The starting design was a nanobody modelled against subunit O of the F(420)H(2) dehydrogenase from Methanosarcina mazei.

Target sequence: MTDCDLCGKGIPTVIPVRTYPPLLRFAYPEGVWKGLCETCLDSAQKTYLEVNRNHTSCRRGKCSLCGSKTGVFSVELQIPDFSKGIVRKDVDVCYRCLKLVDEAYIRYKREQIEQDHEQGRIHGHEHVHPH

Starting nanobody: QVQLVESGGGLVQAGGSLRLSCAASGRISDFSAVGWYRQAPGKQRELVAAILGGVKKSYGDFVKGRFTISRGNAKNTVYLQMNSLSVEDTAVYYCAAAGPDRWAINVYDESTYDYWGQGTQVTVSS

Predicted structure:
Amino acid sequence: MTDCDLCGKGIPTVIPVRTYPPLLRFAYPEGVWKGLCETCLDSAQKTYLEVNRNHTSCRRGKCSLCGSKTGVFSVELQIPDFSKGIVRKDVDVCYRCLKLVDEAYIRYKREQIEQDHEQGRIHGHEHVHPH
Amino acid sequence: QVQLVESGGGLVQAGGSLRLSCAASGRISDFSAVGWYRQAPGKQRELVAAILGGVKKSYGDFVKGRFTISRGNAKNTVYLQMNSLSVEDTAVYYCAAAGPDRWAINVYDESTYDYWGQGTQVTVSS
């Protein structure tokens, strides 16, 4: 099990997101990898789209992914709870990390679509024209 | 291109310690995950330890606190410190790494890792 870097839930598979903590930039110029669950990846990516569409203003805060004290946006996480169903929790994420989440989201969804297509081919139920 | 080279294996008495090293031809920070796997004769390859993003450590259940994975100061090396070794730890130990473009990581899944070393033999005598 690997803990999600936003909600803390232990999961077998995480989506890697490269971040750039400012205090580590000389030690790790290539960045530091974080791992997100699919639900938190979706939530942060939706926030990125909303921020861009609405020109949402940031507020000062500390980014939950890179630790920067900078302009941040609130990301609403939906955390499954056996007794309460879904618990909502807000975390702060800076614009740069939201953009990095969007890049990881696109890569993840593209690869998911390719995996589903290959499974359809293997089972003989291809719904996409070949060639 | 990317090469992973293990070293530090050998013969050790039960109760002893070894430190394995994995040197990459590039920077370890370019990999989203780096891990150690082992394979004893006639057994399936299994996770010993993994480090995701240089910070998140995972271990196989059999490790029980005896082994520690860490990154070296040189940024191209990962270590496995193995303490309290027993005969059951006798195996070939492999270094493995997931590339920067990996879309999903399960450190316990061999298919996560794009690059594998040739392995180093660890033999524990009673």

Residues are numbered sequentially along each chain. In the binder's CDR1, Arg27 and Ser29 engaged target Glu30, while Lys56 in CDR2 formed a salt bridge with target Asp5. In CDR3, Ile105 paired backbones with target Val14, and Trp103 rested against a target helix. The structures and binding changes described here are a model's predictions for each interface, not measurements.

## Variant 1: Trp103→Ser

Binder Trp103 lay against target Tyr108, Glu111 and Gln115. With serine in its place, predicted affinity rose, and this became the working design.

Ser103 touched target Arg107 and Tyr108 and hydrogen-bonded to Glu111. The binder also shifted, bringing its Lys56 and Ser58 to target Thr2, so the gain may owe as much to repositioning as to the new hydroxyl.

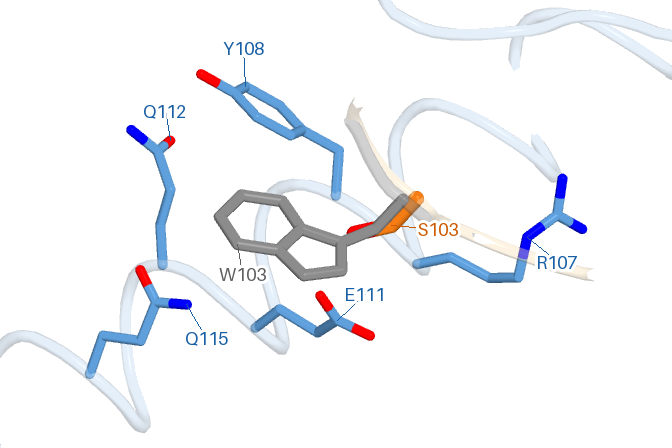
Trp103→Ser, with the old side chain gray, the new one orange, and target residues including Tyr108 and Glu111 blue. Dashes in these pictures mark polar contacts in a single prediction; the text goes by what most predictions agree on, which may be fewer bonds.

## Variant 2: Val55→Asp, Ser103→Trp, Ala104→Ser, Asn106→Asp

Binder Val55 touched target Tyr28 and Val32, Ser103 and Ala104 faced the helix, and Asn106 met target Pro12 and Thr13. Predicted binding was far weaker, and the variant was dropped.

No reliable placement emerged. Putting a charged aspartate on the nonpolar surface that Val55 had covered was one plausible cost.

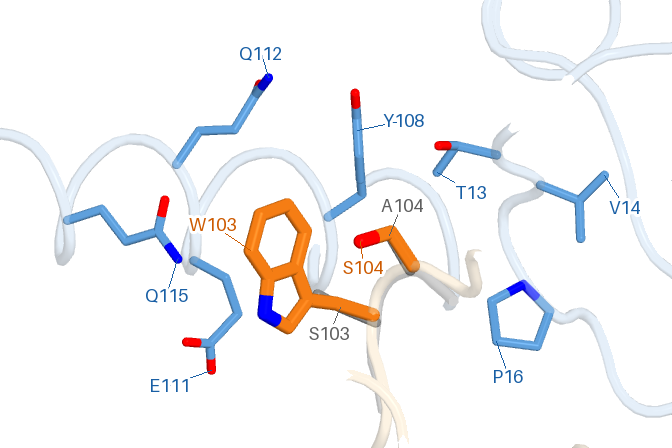
Ser103→Trp and Ala104→Ser, with target Thr13, Tyr108 and Glu111.

## Variant 3: Val55→Asp, Arg102→Pro, Ser103→Phe, Ala104→Ser

Binder Arg102 only grazed target Pro16, while Val55, Ser103 and Ala104 sat as before. By the model, this variant was far less likely to bind and was set aside.

Again the binder could not be placed with confidence. The recurring Val55→Asp and Ala104→Ser were suspects, though proline could also have distorted CDR3.

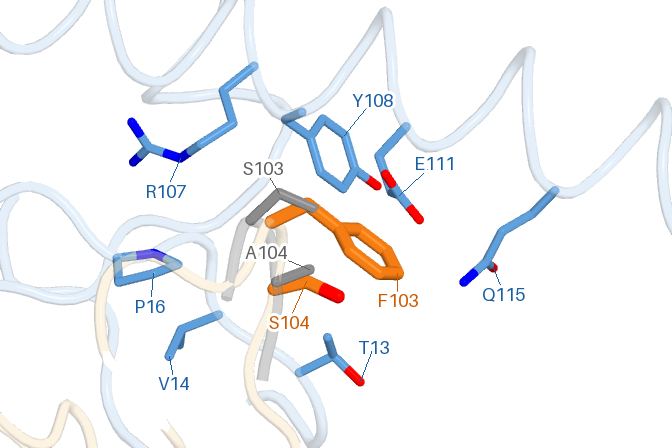
Ser103→Phe and Ala104→Ser, with target Arg107, Tyr108 and Glu111.

## Variant 4: Arg27→His, Gly53→Leu, Ala104→Phe, Tyr108→Trp

In the working design, Arg27 had no steady partner, Gly53 brushed target Trp33, and Ala104 touched target Tyr108. The binder's own Tyr108 hydrogen-bonded to the backbone of target Met1. Predicted affinity fell, so none of the substitutions was kept.

Leu53 and Phe104 reached more target surface, but the bond to Met1 vanished, as did the one from binder Ser29 to target Glu30. The added bulk perhaps failed to repay those polar losses.

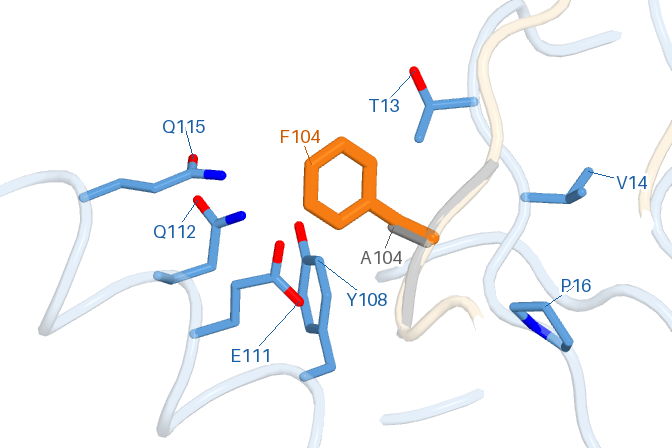
Ala104→Phe, with target Thr13, Tyr108, Glu111 and Gln115.

## Variant 5: Lys56→Asn

Binder Lys56 touched target Thr2 and Gly35, bonded to the Asp3 backbone and formed a salt bridge with Asp5. Asparagine left predicted binding about the same, and lysine stayed.

Asn56 kept only the backbone bond. Contacts gained elsewhere, including a salt bridge from binder Arg27 to target Glu30, may have balanced the loss.

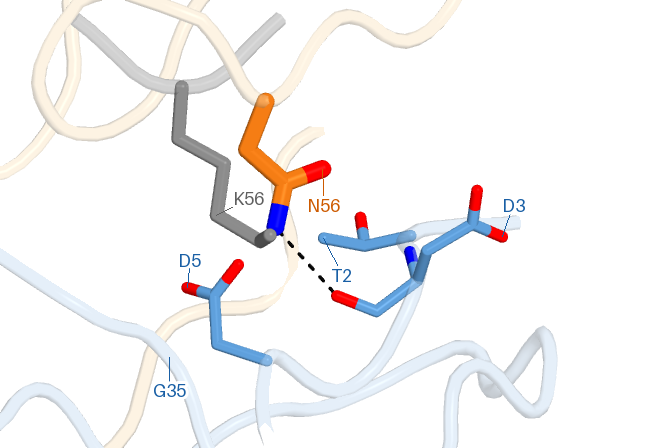
Lys56→Asn, with target Thr2, Asp3, Asp5 and Gly35.

## Variant 6: Ala104→Leu

Binder Ala104 rested on target Tyr108. Leucine was expected to reduce affinity sharply and was not adopted.

Leu104 additionally reached target Thr13 and Ile15, while binder Lys56 lost its bond to target Asp3. These contacts do not explain so large a drop.

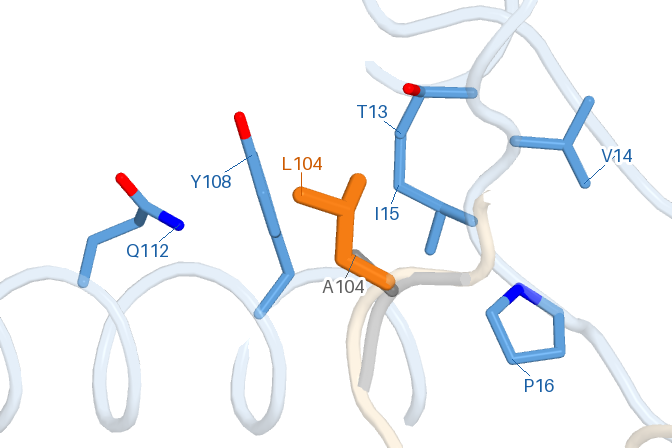
Ala104→Leu, with target Thr13, Ile15 and Tyr108.

## Variant 7: Ser32→Pro, Arg102→Ser, Ser103→Trp, Ala104→Leu

Binder Ser32 lacked a steady contact, Arg102 skimmed target Pro16, and Ser103 and Ala104 lay on the helix. Together, the substitutions strengthened predicted binding and were all carried forward.

The binder shifted. Pro32 settled against target Trp33, Trp103 spread along the helix from Arg107 to Gln115, and Leu104 met target Thr13, Ile15 and Tyr108. Since tryptophan and leucine had each been disfavored earlier, their value apparently depended on the surrounding residues or the pose. No single substitution can take the credit.

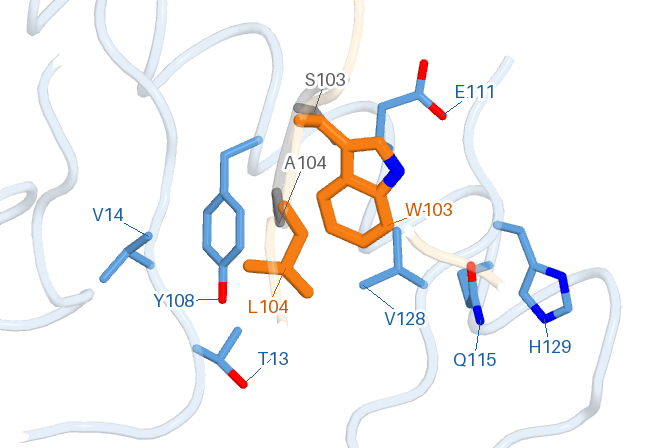
Ser103→Trp and Ala104→Leu, with target Thr13, Tyr108, Glu111 and Gln115.

## Variant 8: Pro32→Ser, Gly54→Arg, Ser102→Arg, Leu104→Ser

Binder Pro32 and Leu104 held the contacts just described, Gly54 had no steady partner, and Ser102 grazed target Pro16 and Arg107. Predicted affinity fell steeply, leaving the working design unchanged.

Arg54 reached target Leu24, Tyr28 and Val32, but Ser104 made only light contact, and binder Asp30, Lys56 and Arg71 lost hydrogen bonds. Replacing a flexible glycine or a rigid proline may have unsettled the loops.

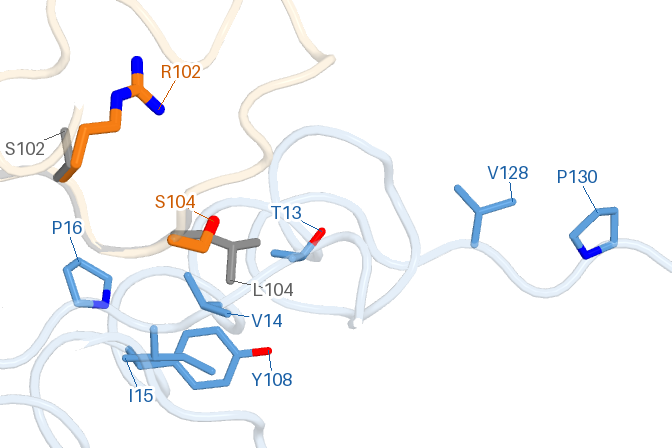
Leu104→Ser and Ser102→Arg, with target Thr13, Pro16 and Tyr108.

## Variant 9: Trp103→Tyr

Binder Trp103 spanned target Arg107, Tyr108, Glu111, Gln112 and Gln115. With tyrosine, predicted affinity was essentially unchanged, and tryptophan was retained.

The smaller ring gave up only the glutamines among these partners, suggesting that reaching them mattered little.

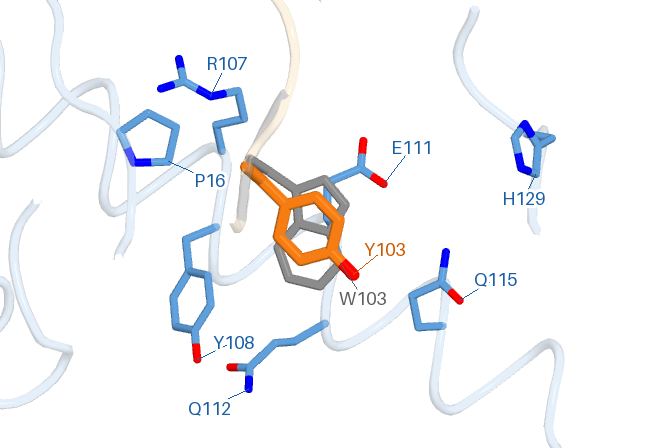
Trp103→Tyr, with target Arg107, Tyr108, Glu111, Gln112 and Gln115.

## Variant 10: Pro32→Ser, Gly53→Phe, Pro100→Arg, Ser102→Arg

Binder Pro32 leaned on target Trp33, which Gly53 and Pro100 also brushed, while Ser102 lay near target Arg107. The model made this variant much less likely to bind, and it was discarded.

Phe53 met target Pro16 and Trp33, but the other new residues found no steady partners. The binder moved, losing polar bonds to target Glu30. The bulky ring may have displaced CDR1, or removing prolines may have loosened the loops.

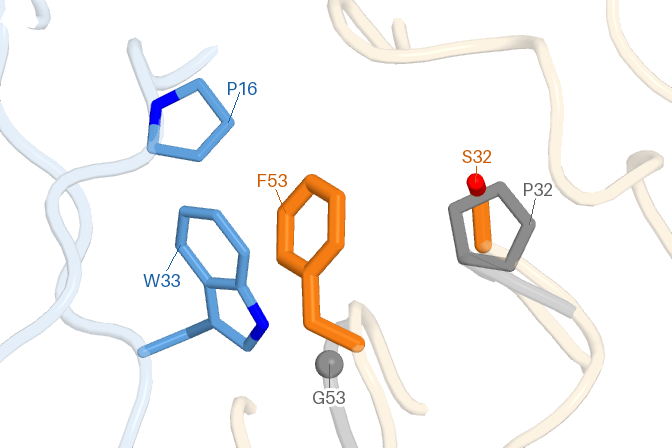
Gly53→Phe and Pro32→Ser, with target Pro16 and Trp33 and the old binder overlaid on the new pose.

## Variant 11: Ser29→His, Pro32→Phe, Ser58→Gln, Asp114→Asn

Binder Ser29 hydrogen-bonded to target Glu30 and, through its backbone, to Trp33, which Pro32 also touched. Ser58 grazed target Met1, and Asp114 made no lasting contact. Predicted binding weakened greatly, so the working design stood.

Phe32 and Gln58 gained contacts, but His29 lost all the steady ones serine had made. That site probably suits a small polar residue, although this substitution was not tested alone.

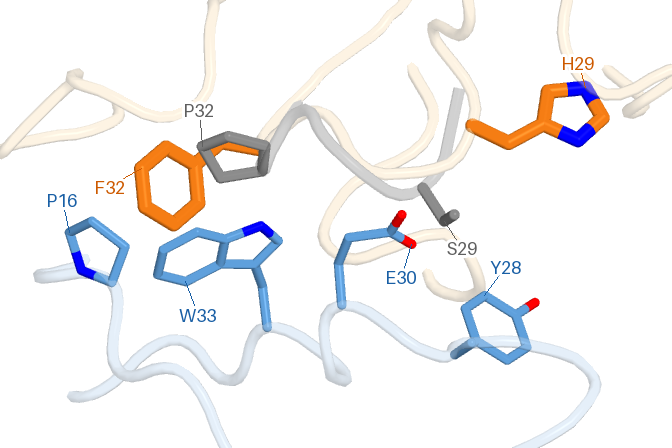
Ser29→His and Pro32→Phe, with target Pro16, Tyr28, Glu30 and Trp33.

## Variant 12: Leu104→Ser

Binder Leu104 nestled against target Thr13, Ile15 and Tyr108. Predicted affinity held roughly level with serine, and leucine remained.

Ser104 only skimmed that surface, so leucine's nonpolar contacts seemed dispensable. The drop in variant 8 therefore probably involved its other substitutions.

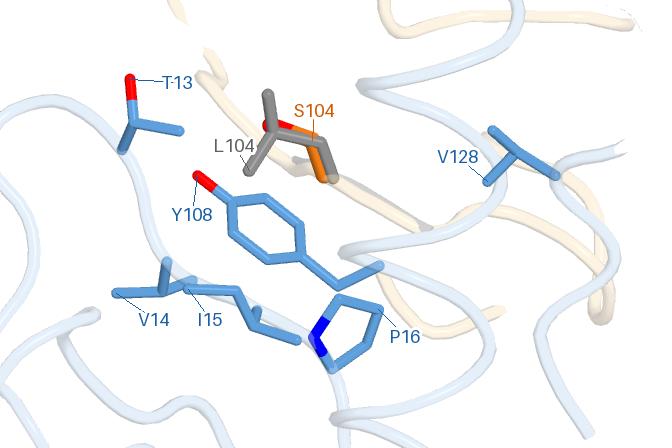
Leu104→Ser, with target Thr13, Ile15 and Tyr108.

## Variant 13: Leu52→Phe

Binder Leu52 scarcely reached target Thr2 and Val14. Phenylalanine was expected to enhance affinity and joined the working design.

Its ring lay against target Thr2, Val14, Trp33, Lys34 and Gly35, and binder Asp30 gained a salt bridge with target Arg18. The larger, flat side chain probably filled space over the target's strands that leucine had left open.

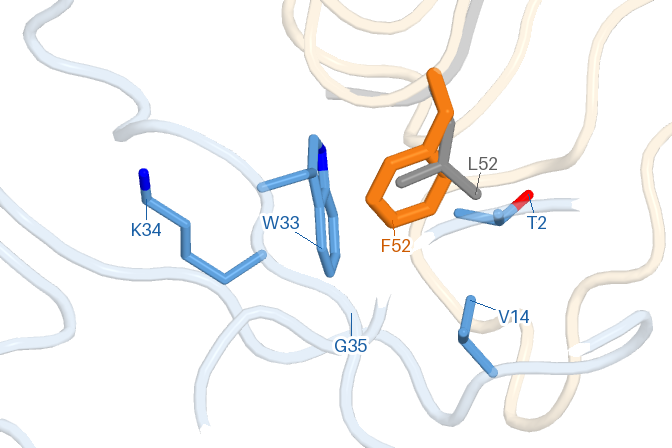
Leu52→Phe, with target Thr2, Val14, Trp33, Lys34 and Gly35.

## Variant 14: Pro100→Tyr, Trp103→Leu, Ile105→Ser, Asn106→Leu

Binder Pro100 and Asn106 made only glancing contacts, Trp103 covered the helix, and Ile105 paired with target Val14 while resting on Pro16. Predicted affinity dropped sharply, and the variant was rejected.

No trustworthy pose was found. Losing isoleucine's nonpolar support for the backbone pairing is one possible cause, inseparable here from the other changes.

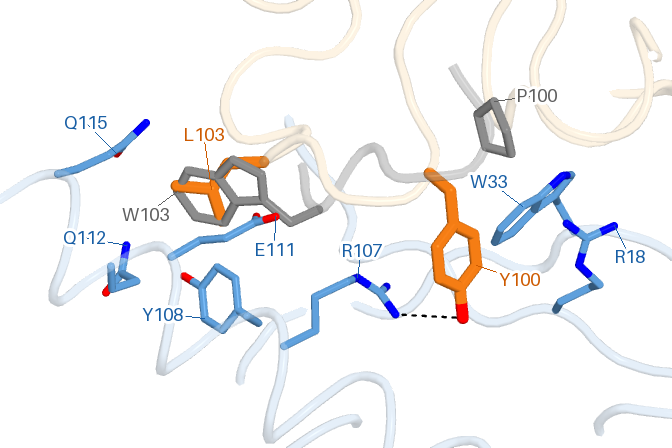
Trp103→Leu and Pro100→Tyr, with target Arg18, Trp33, Tyr108 and Glu111.

## What the predictions favor

Variant 13 was the best overall, with far stronger predicted binding than the start and a confidently modelled interface. It carried Ser32→Pro, Leu52→Phe, Arg102→Ser and Ala104→Leu.

Final nanobody: QVQLVESGGGLVQAGGSLRLSCAASGRISDFPAVGWYRQAPGKQRELVAAIFGGVKKSYGDFVKGRFTISRGNAKNTVYLQMNSLSVEDTAVYYCAAAGPDSWLINVYDESTYDYWGQGTQVTVSS

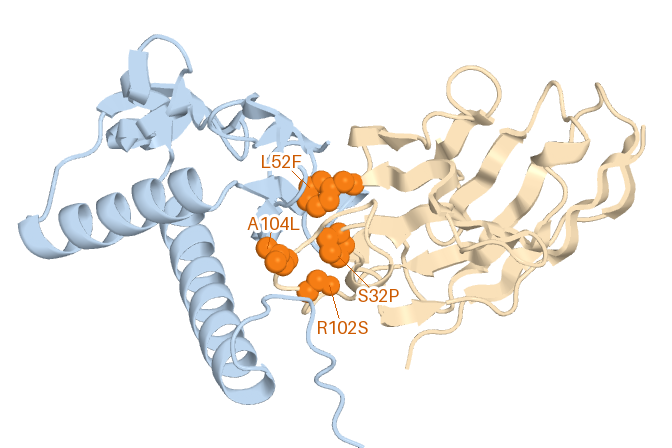
The final complex, with the target pale blue, the binder pale orange and side chains that differ from the start as orange spheres.

The predictions favor a binder that covers the strands around target Trp33 and Val14 with well-fitted nonpolar side chains. An aromatic ring at binder position 52 has the clearest support, accompanied by Pro32 and the backbone-paired Ile105. Around them, the favored design places small, polar Ser29 and positive Arg27 by target Glu30, Asp30 by target Arg18, and framework Arg71 and Lys75 by target Tyr28 and Ala27. At binder position 56, either lysine or asparagine can bond to the target backbone.

Against the helix, the preferences depend on context. Serine at binder position 103 helped early, whereas tryptophan and tyrosine served about equally later, when position 104 also accepted leucine or serine.

The predictions argue against adding bulk merely to gain contacts. Aspartate at 55, large residues at 53 or 54, histidine at 29 and serine at 105 all appeared only in combinations with weaker predicted binding, which warrants caution without establishing individual blame.